# Nanobody mutations against Salinicola formate dehydrogenase

The target is formate dehydrogenase from Salinicola, or possibly one domain of it.

Target sequence: MNDSGHGGPTTPLIKMVNQISANNLHHGDDAQAADLVAAHLKKFWARSMKRQIIDYAGTDGGELSPVSRLAIARLKTMSSTVKDWEETSDAG

Starting nanobody, numbered sequentially like the target: QVQLVESGGGVVQTGDSLMLSCTVSGHLSRFAVLGWFRQTPRKQREFVAAIFVADGITIYGNSVKGRFTVSRDNAKNMVYLRMNSLKPEDTAVYFCAVAKKGSPYPTGPSDYDYWGQGTQVTVSS

The two are predicted to dock like this:
Amino acid sequence: MNDSGHGGPTTPLIKMVNQISANNLHHGDDAQAADLVAAHLKKFWARSMKRQIIDYAGTDGGELSPVSRLAIARLKTMSSTVKDWEETSDAG
Amino acid sequence: QVQLVESGGGVVQTGDSLMLSCTVSGHLSRFAVLGWFRQTPRKQREFVAAIFVADGITIYGNSVKGRFTVSRDNAKNMVYLRMNSLKPEDTAVYFCAVAKKGSPYPTGPSDYDYWGQGTQVTVSS
């Protein structure tokens, strides 16, 4: 009965990205919103946070809003291609 | 020297709108995050809203989401908080704050380096 993703350490990250996405929809262009959110996560989220939310999107993803899901998919592509999130520490 | 001065507070009725302003000395580009907090006498400062200077991304506290909007005017070095659909529980002293570094989720008072003195907002039922 021990479900992953309901009350684990990823739950706050899901709420954060959904809040960021909802507050920055740019009036009906989900693709532009997703690009903005992905770039923001890449710049400001710690490596562990990015890894956790990407893993969640790839396994369950059920609580992510549509724009959040798209943003995280783009974040994953950006991170795999350049690996810049592994070279720099943005967390203090 | 960084000075922040809030204005626009006052007494309003439930359902009213109000806009707070914060004048920041110098250029806003010196900072990563601009934020608003509020405090009542018996509680710690509660996060209200923040805007990231570089990309305009905003974050809101759960109690104000959908009702409040944070914005800024880089040319005037001003930070704004538009508050709609005000409720008695929004009654508080509102503080403007700025941070030199961008925390991933800058909702704690310790994320911010400089603070204004606050402006009172009172919402009558």

Every structure here is a model, and every effect on binding is a computed judgment of that model's interface rather than a measurement.

## The CDR3 tip

Once P104A is made in the binder's CDR3, the predicted interaction is strengthened. Proline lies against the target's F44, W45 and M49, and alanine keeps W45 and M49. Meanwhile, the binder's Y105 trades its hydrogen bond to target Q19 for packing against L13 and M49, and the backbone of binder T58 bonds to target N23. Removing the proline ring plausibly lets the loop settle closer to this hydrophobic patch. This variant becomes the incumbent.

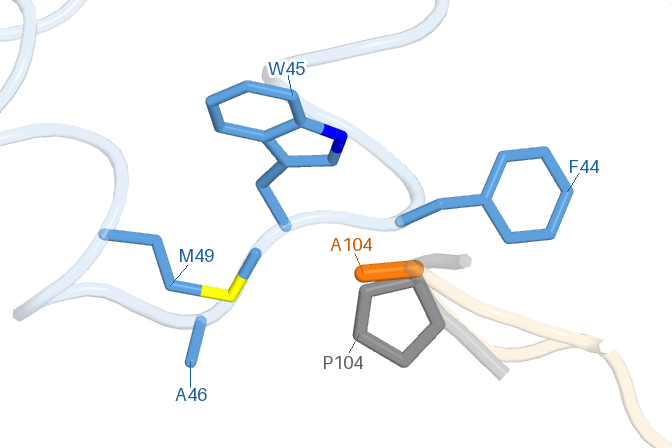
P104A beside target F44, W45, A46 and M49, with the old side chain gray, the new one orange and target residues blue. These views use one predicted model apiece and draw its polar contacts as dashes; the description keeps to bonds found in a majority of the models.

Introduced next door, S103D compromises the predicted affinity. Serine only grazes the target's F44, aspartate finds no lasting partner, and binder Y105 lets go of target L13 and M49. An unpaired charge may disturb the loop, so S103 stays.

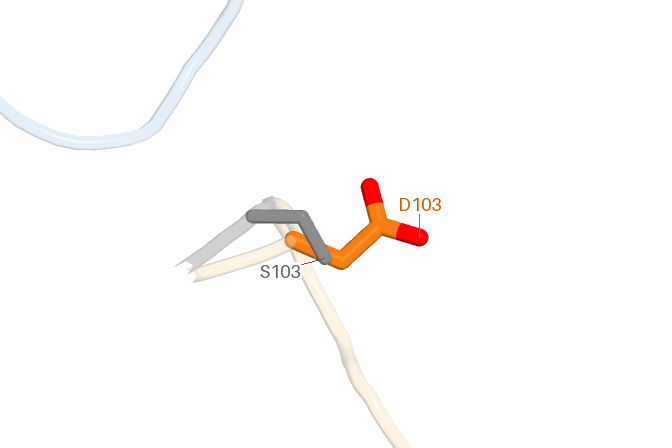
S103D, with no target residue near enough to draw.

## CDR2 and CDR3 along the target's helices

The thing to know about F52L/D55T/Y105R is that it greatly weakens the predicted interaction. In the incumbent, CDR2's F52 rests on target H40 and F44, D55 hydrogen-bonds to H40, and Y105 covers target L13, M16 and M49. The variant has no reliable pose. Arginine seems ill suited to that greasy patch, but any of the mutations could be responsible.

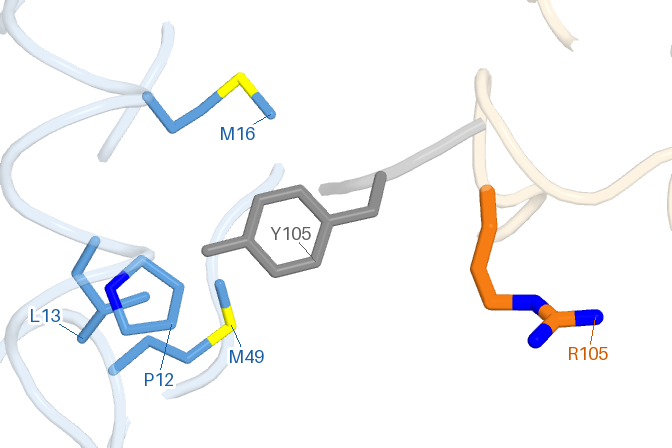
Y105R laid onto the earlier design's pose, with target P12, L13, M16 and M49.

Computationally, the binder carrying I57F/K101S/Y105F binds far less favorably than the incumbent, and cannot be placed with confidence. CDR2's I57 normally fits among target I20, N24, L36 and H40, where a ring may be too bulky. Binder K101 has no regular contact to lose, and Y105F removes only a hydroxyl, but their effects cannot be separated.

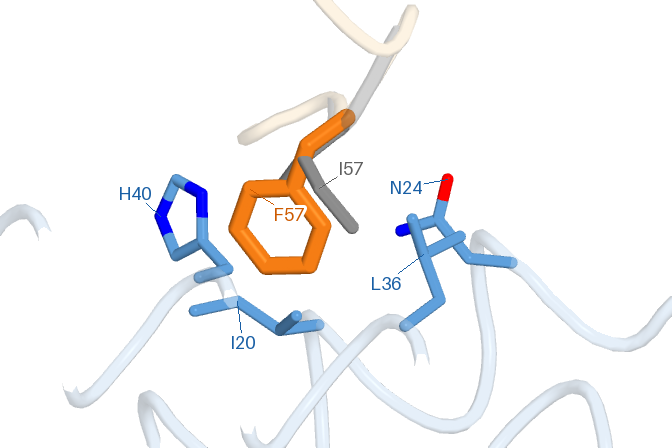
I57F laid onto the earlier design's pose, with target I20, N24, L36 and H40.

Once Y105L is made, the predicted interaction is about the same as the incumbent's. Leucine keeps the target's M16 but misses L13 and M49, while binder I59 picks up target I20. That gain may offset the shorter reach, so a ring is not essential in this background. Y105 is retained.

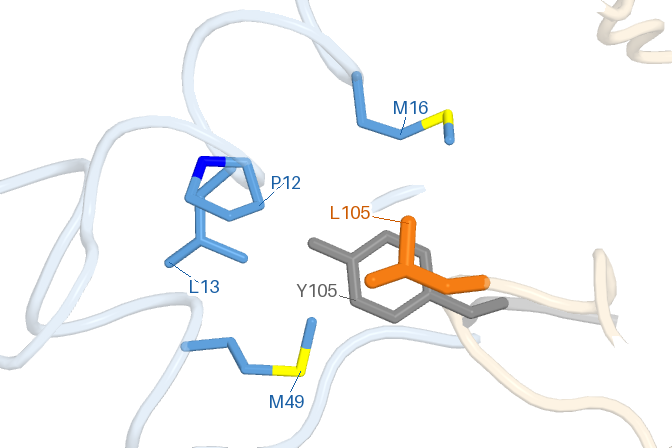
Y105L with target P12, L13, M16 and M49.

F52S/T58Y/Y105K severely compromises the predicted affinity and leaves no trustworthy pose. It strips the ring that meets target H40 and F44, adds bulk where the CDR2 backbone bonds to target N23, and brings a charge to the patch around target M16. Each is a plausible liability.

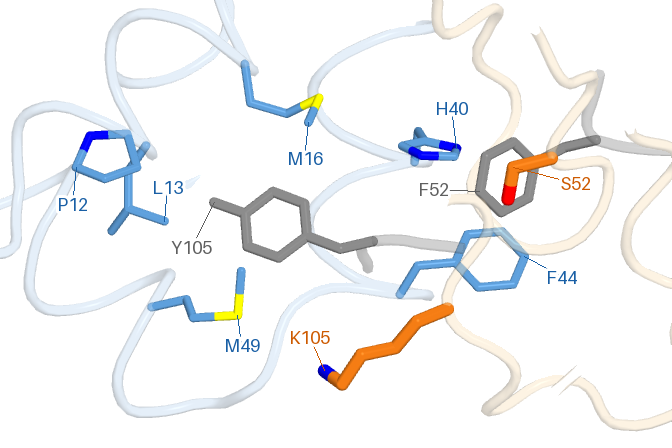
Y105K and F52S laid onto the earlier design's pose, with target P12, L13, M16, H40, F44 and M49.

G56A, in CDR2, leaves the predicted interaction essentially alone. Glycine and alanine both just brush the target's N24, so the added methyl appears to be tolerated without contributing. The incumbent keeps G56.

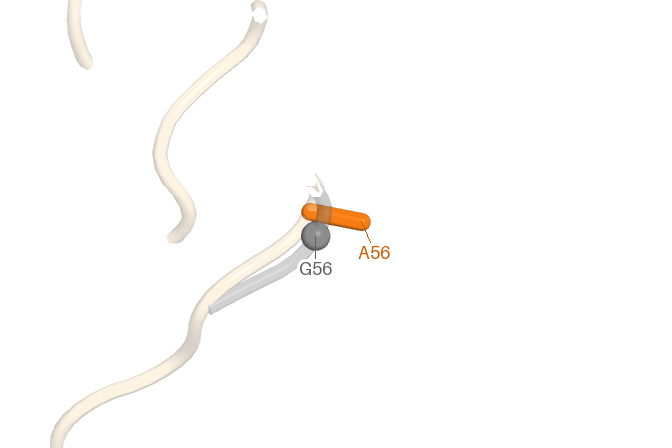
G56A, with no target residue within drawing range.

The binder carrying V53S/Y105F/P109E is computed to bind far more favorably, and becomes the incumbent. F105 keeps tyrosine's contacts with target L13, M16 and M49 and adds P12. A ring without a hydroxyl should suit this nonpolar surface. Binder positions 53 and 109 make no consistent target contact before or after, but could influence loop shape, so the credit belongs to the set. All three are carried forward.

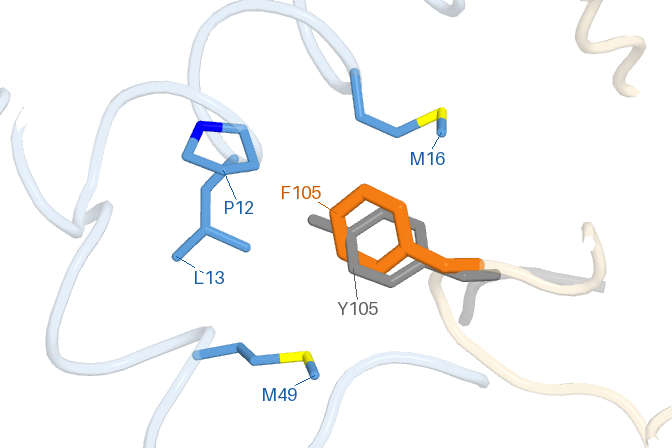
Y105F with target P12, L13, M16 and M49.

## Around the target's H40, F44 and M16

Once T58N/G102F/F105Y is made, the predicted interaction is badly undermined, with no dependable pose. In this incumbent, T58 hydrogen-bonds to target N23 through both backbone and side chain, and G102 skims target F44. Asparagine may miss threonine's bonding geometry, and F102 may crowd the loop. The restored hydroxyl at 105 adds another possible cost.

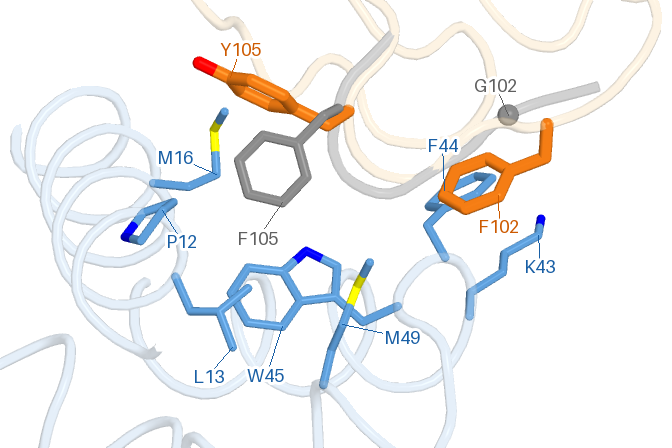
F105Y and G102F laid onto the earlier design's pose, with target P12, L13, M16, K43, F44, W45 and M49.

F52D/A104S/F105Y gives a much poorer predicted affinity, and its placement is uncertain. The incumbent's A104 now shares a backbone-to-backbone hydrogen bond with target F44 while its methyl meets W45 and M49. All three mutations add polarity where the binder relies on nonpolar packing, which may explain the loss.

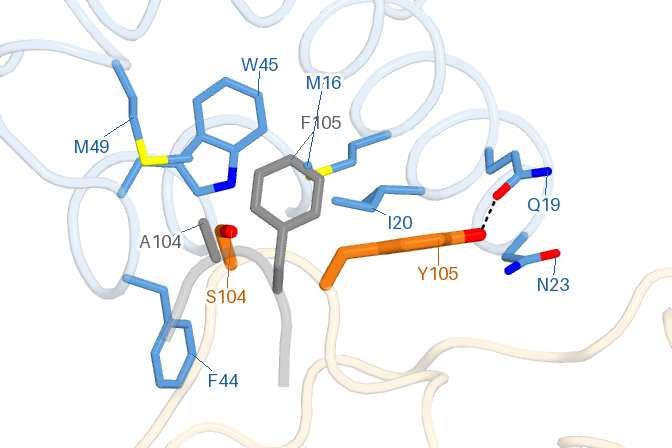
A104S and F105Y with target M16, Q19, I20, N23, F44, W45 and M49.

R30D/I57F/A104L greatly weakens the predicted interaction, again without a convincing pose. R30, in CDR1, has no stable target contact. The other mutations enlarge side chains already in contact, I57 with target I20 and H40, and A104 with target W45 and M49. Crowding is a reasonable guess, though neither enlargement is tested alone.

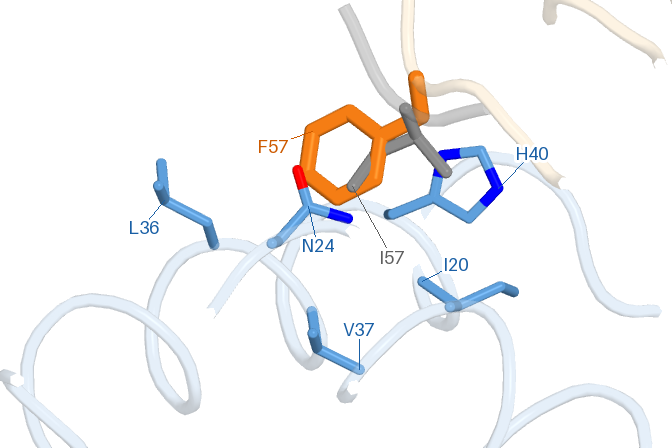
I57F with target I20, N24, L36, V37 and H40.

Computationally, F52V binds far less favorably than the incumbent. This isolates position 52, and that single mutation is enough to leave the pose unresolved. Valine is still hydrophobic, but probably lacks the reach and flat face that phenylalanine offers the target's H40 and F44 rings.

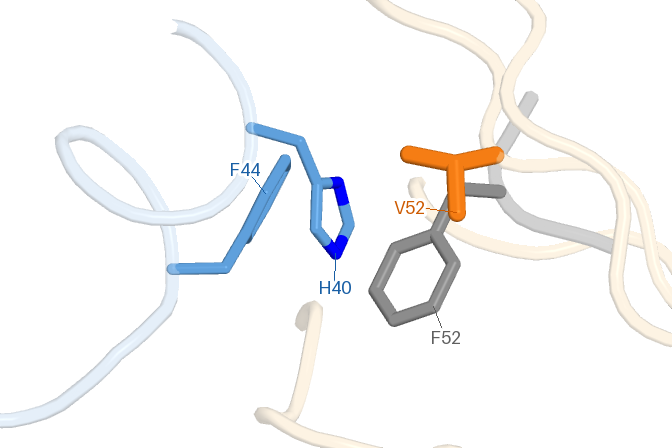
F52V with target H40 and F44.

Once G102F/S103H/F105V is made, the predicted interaction is strongly undermined. F102 reaches target H40, F44 and W45, and binder A54 also meets F44. However, binder F52 loses its packing on F44, and A104 loses its backbone bond to it. H103 finds no steady partner, and V105 holds target P12 and M16 but not L13 or M49. The new contacts appear to displace more useful ones.

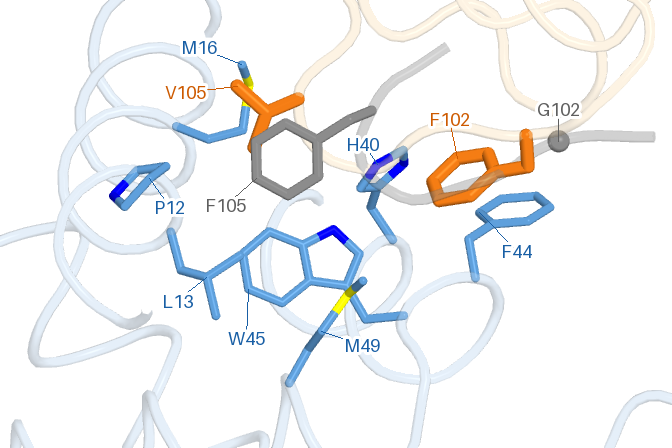
F105V and G102F with target P12, L13, M16, H40, F44, W45 and M49.

A104G sharply compromises the predicted affinity. The backbone bond to target F44 survives, but packing against W45 and M49 disappears with the methyl. Glycine may also loosen the loop. Taken with P104A, this suggests the position needs a small nonpolar side chain without proline's backbone constraint.

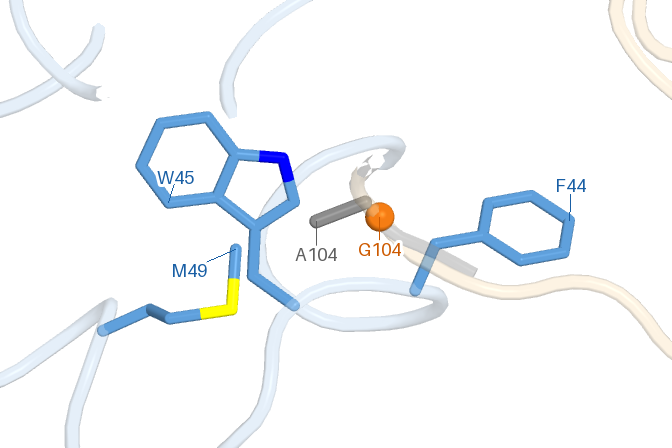
A104G with target F44, W45 and M49.

D55T/I59P/F105Y weakens the predicted interaction considerably, and no clear pose emerges. It replaces the aspartate that bonds to target H40, puts proline where CDR2's I59 lies against target M16 and I20, and restores the hydroxyl at 105. Proline could distort the strand, but the blame cannot be assigned.

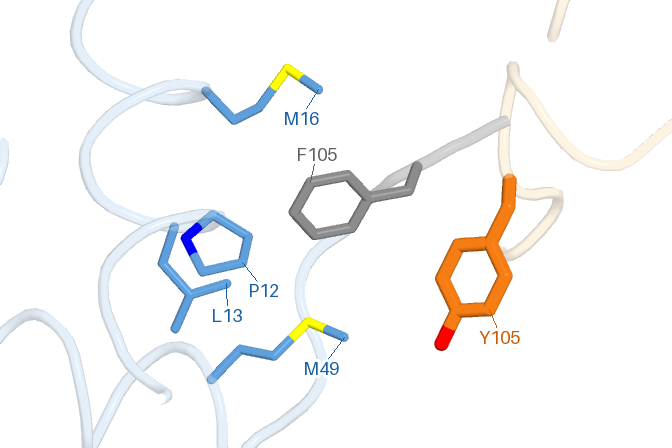
F105Y laid onto the earlier design's pose, with target P12, L13, M16 and M49.

The binder carrying F105S is computed to bind much less favorably. Serine touches only target M16, giving up P12, L13 and M49. Leucine also met only M16 yet matched tyrosine in the earlier background, so hydrophobic bulk probably matters beyond which residues are touched.

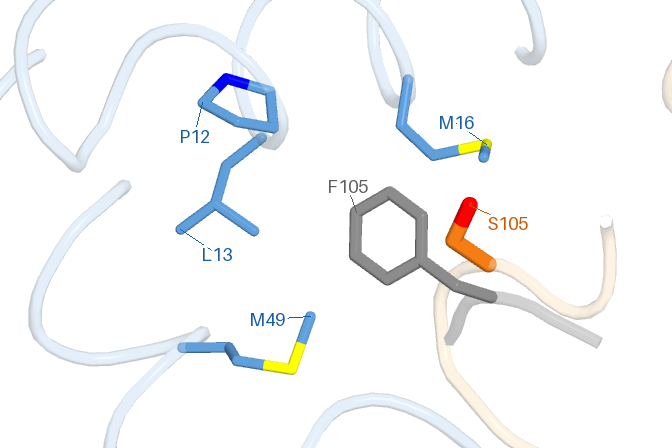
F105S with target P12, L13, M16 and M49.

Once S103D is made in this incumbent, the predicted interaction is undermined. Aspartate grazes target F44 just as serine does, but binder A104 loses its backbone bond to F44. In both backgrounds a neighbor loses contact, suggesting that position 103 helps set the loop's shape.

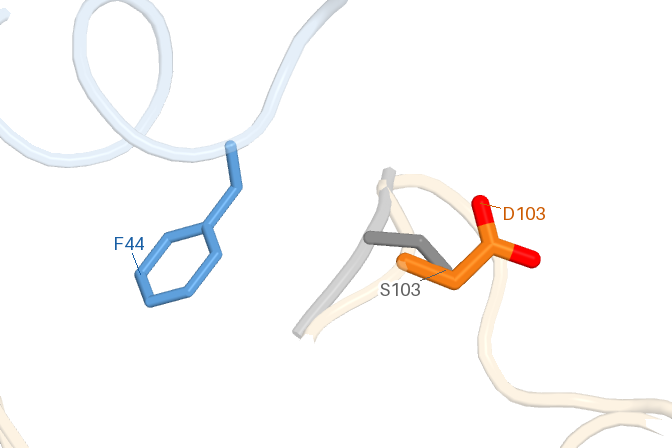
S103D with target F44.

## CDR2 near the target's I20 and N23

F52I/I57L/T58V gives a far lower predicted affinity despite looking conservative. I52 still meets target H40 and F44, and L57 keeps I20 and H40 while adding L36. V58 lacks threonine's hydroxyl, so it merely rests against target N23, and its backbone bond shifts to N24. Binder I59 also loses target M16, and A104 its bond to target F44. The whole interface seems to slip slightly.

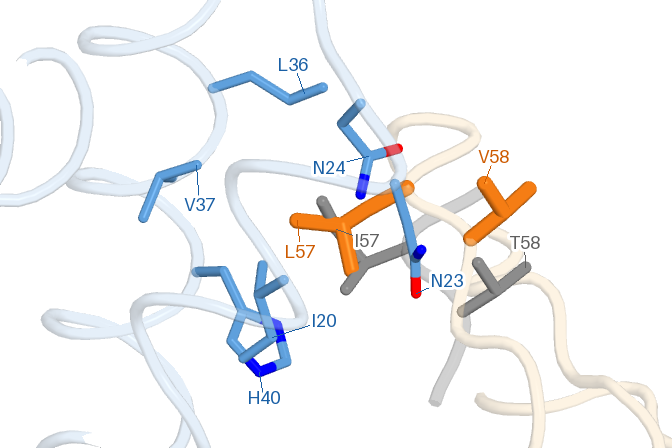
I57L and T58V with target I20, N23, N24, L36, V37 and H40.

I57L alone weakens the predicted interaction, though less severely. Leucine keeps the target's H40 but exchanges hydrophobic I20 for polar N24. The two side chains are the same size, so isoleucine's branching probably fits this spot better. I57 stays.

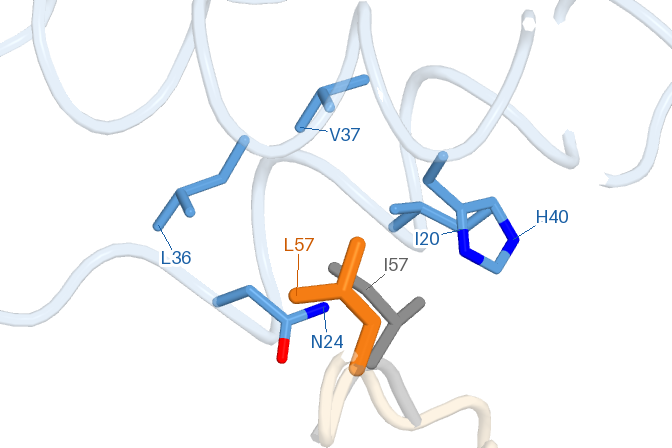
I57L with target I20, N24, L36, V37 and H40.

## What this target wants

The best design overall carries V53S/P104A/Y105F/P109E. It is predicted to bind far better than the starting nanobody, with a confidently modelled interface.

Its sequence: QVQLVESGGGVVQTGDSLMLSCTVSGHLSRFAVLGWFRQTPRKQREFVAAIFSADGITIYGNSVKGRFTVSRDNAKNMVYLRMNSLKPEDTAVYFCAVAKKGSAFPTGESDYDYWGQGTQVTVSS

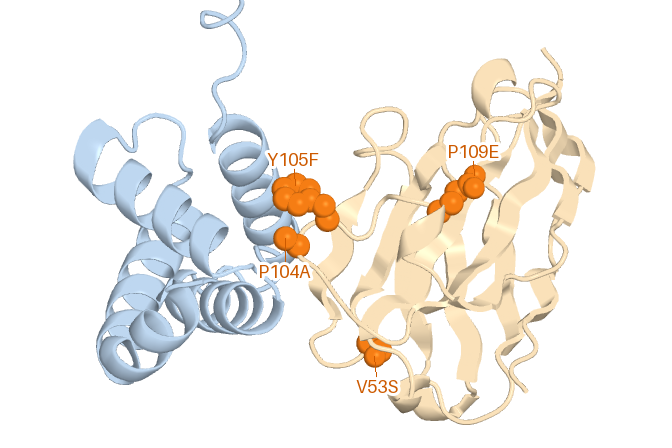
The whole final complex, with the target pale blue, the binder pale orange and side chains that differ from the start as orange spheres.

The predictions favor hydrophobic side chains fitted closely to a mostly helical surface. In CDR3, that means alanine at 104, with its methyl against target W45 and M49 and its backbone bonded to F44. Position 105 favors a large hydrophobic residue, with phenylalanine covering target P12, L13, M16 and M49 in the best design.

In CDR2, the models prefer phenylalanine at 52 against target H40 and F44, and isoleucine at 57 against I20 and H40. Binder I59 adds packing on target M16 and I20. Hydrogen bonds run from binder D55 to target H40 and from T58 to N23, though none of these three positions is mutated alone. From the framework, Y60 rests on target N23 and bonds through its backbone to Q19, which binder K65 also touches.

The predictions argue against valine at 52, leucine at 57, aspartate at 103, glycine or proline at 104, and serine at 105. Added bulk at 57, 102 or 104 and charge at 52 or 105 also look unfavorable, but that evidence comes only from combined mutations.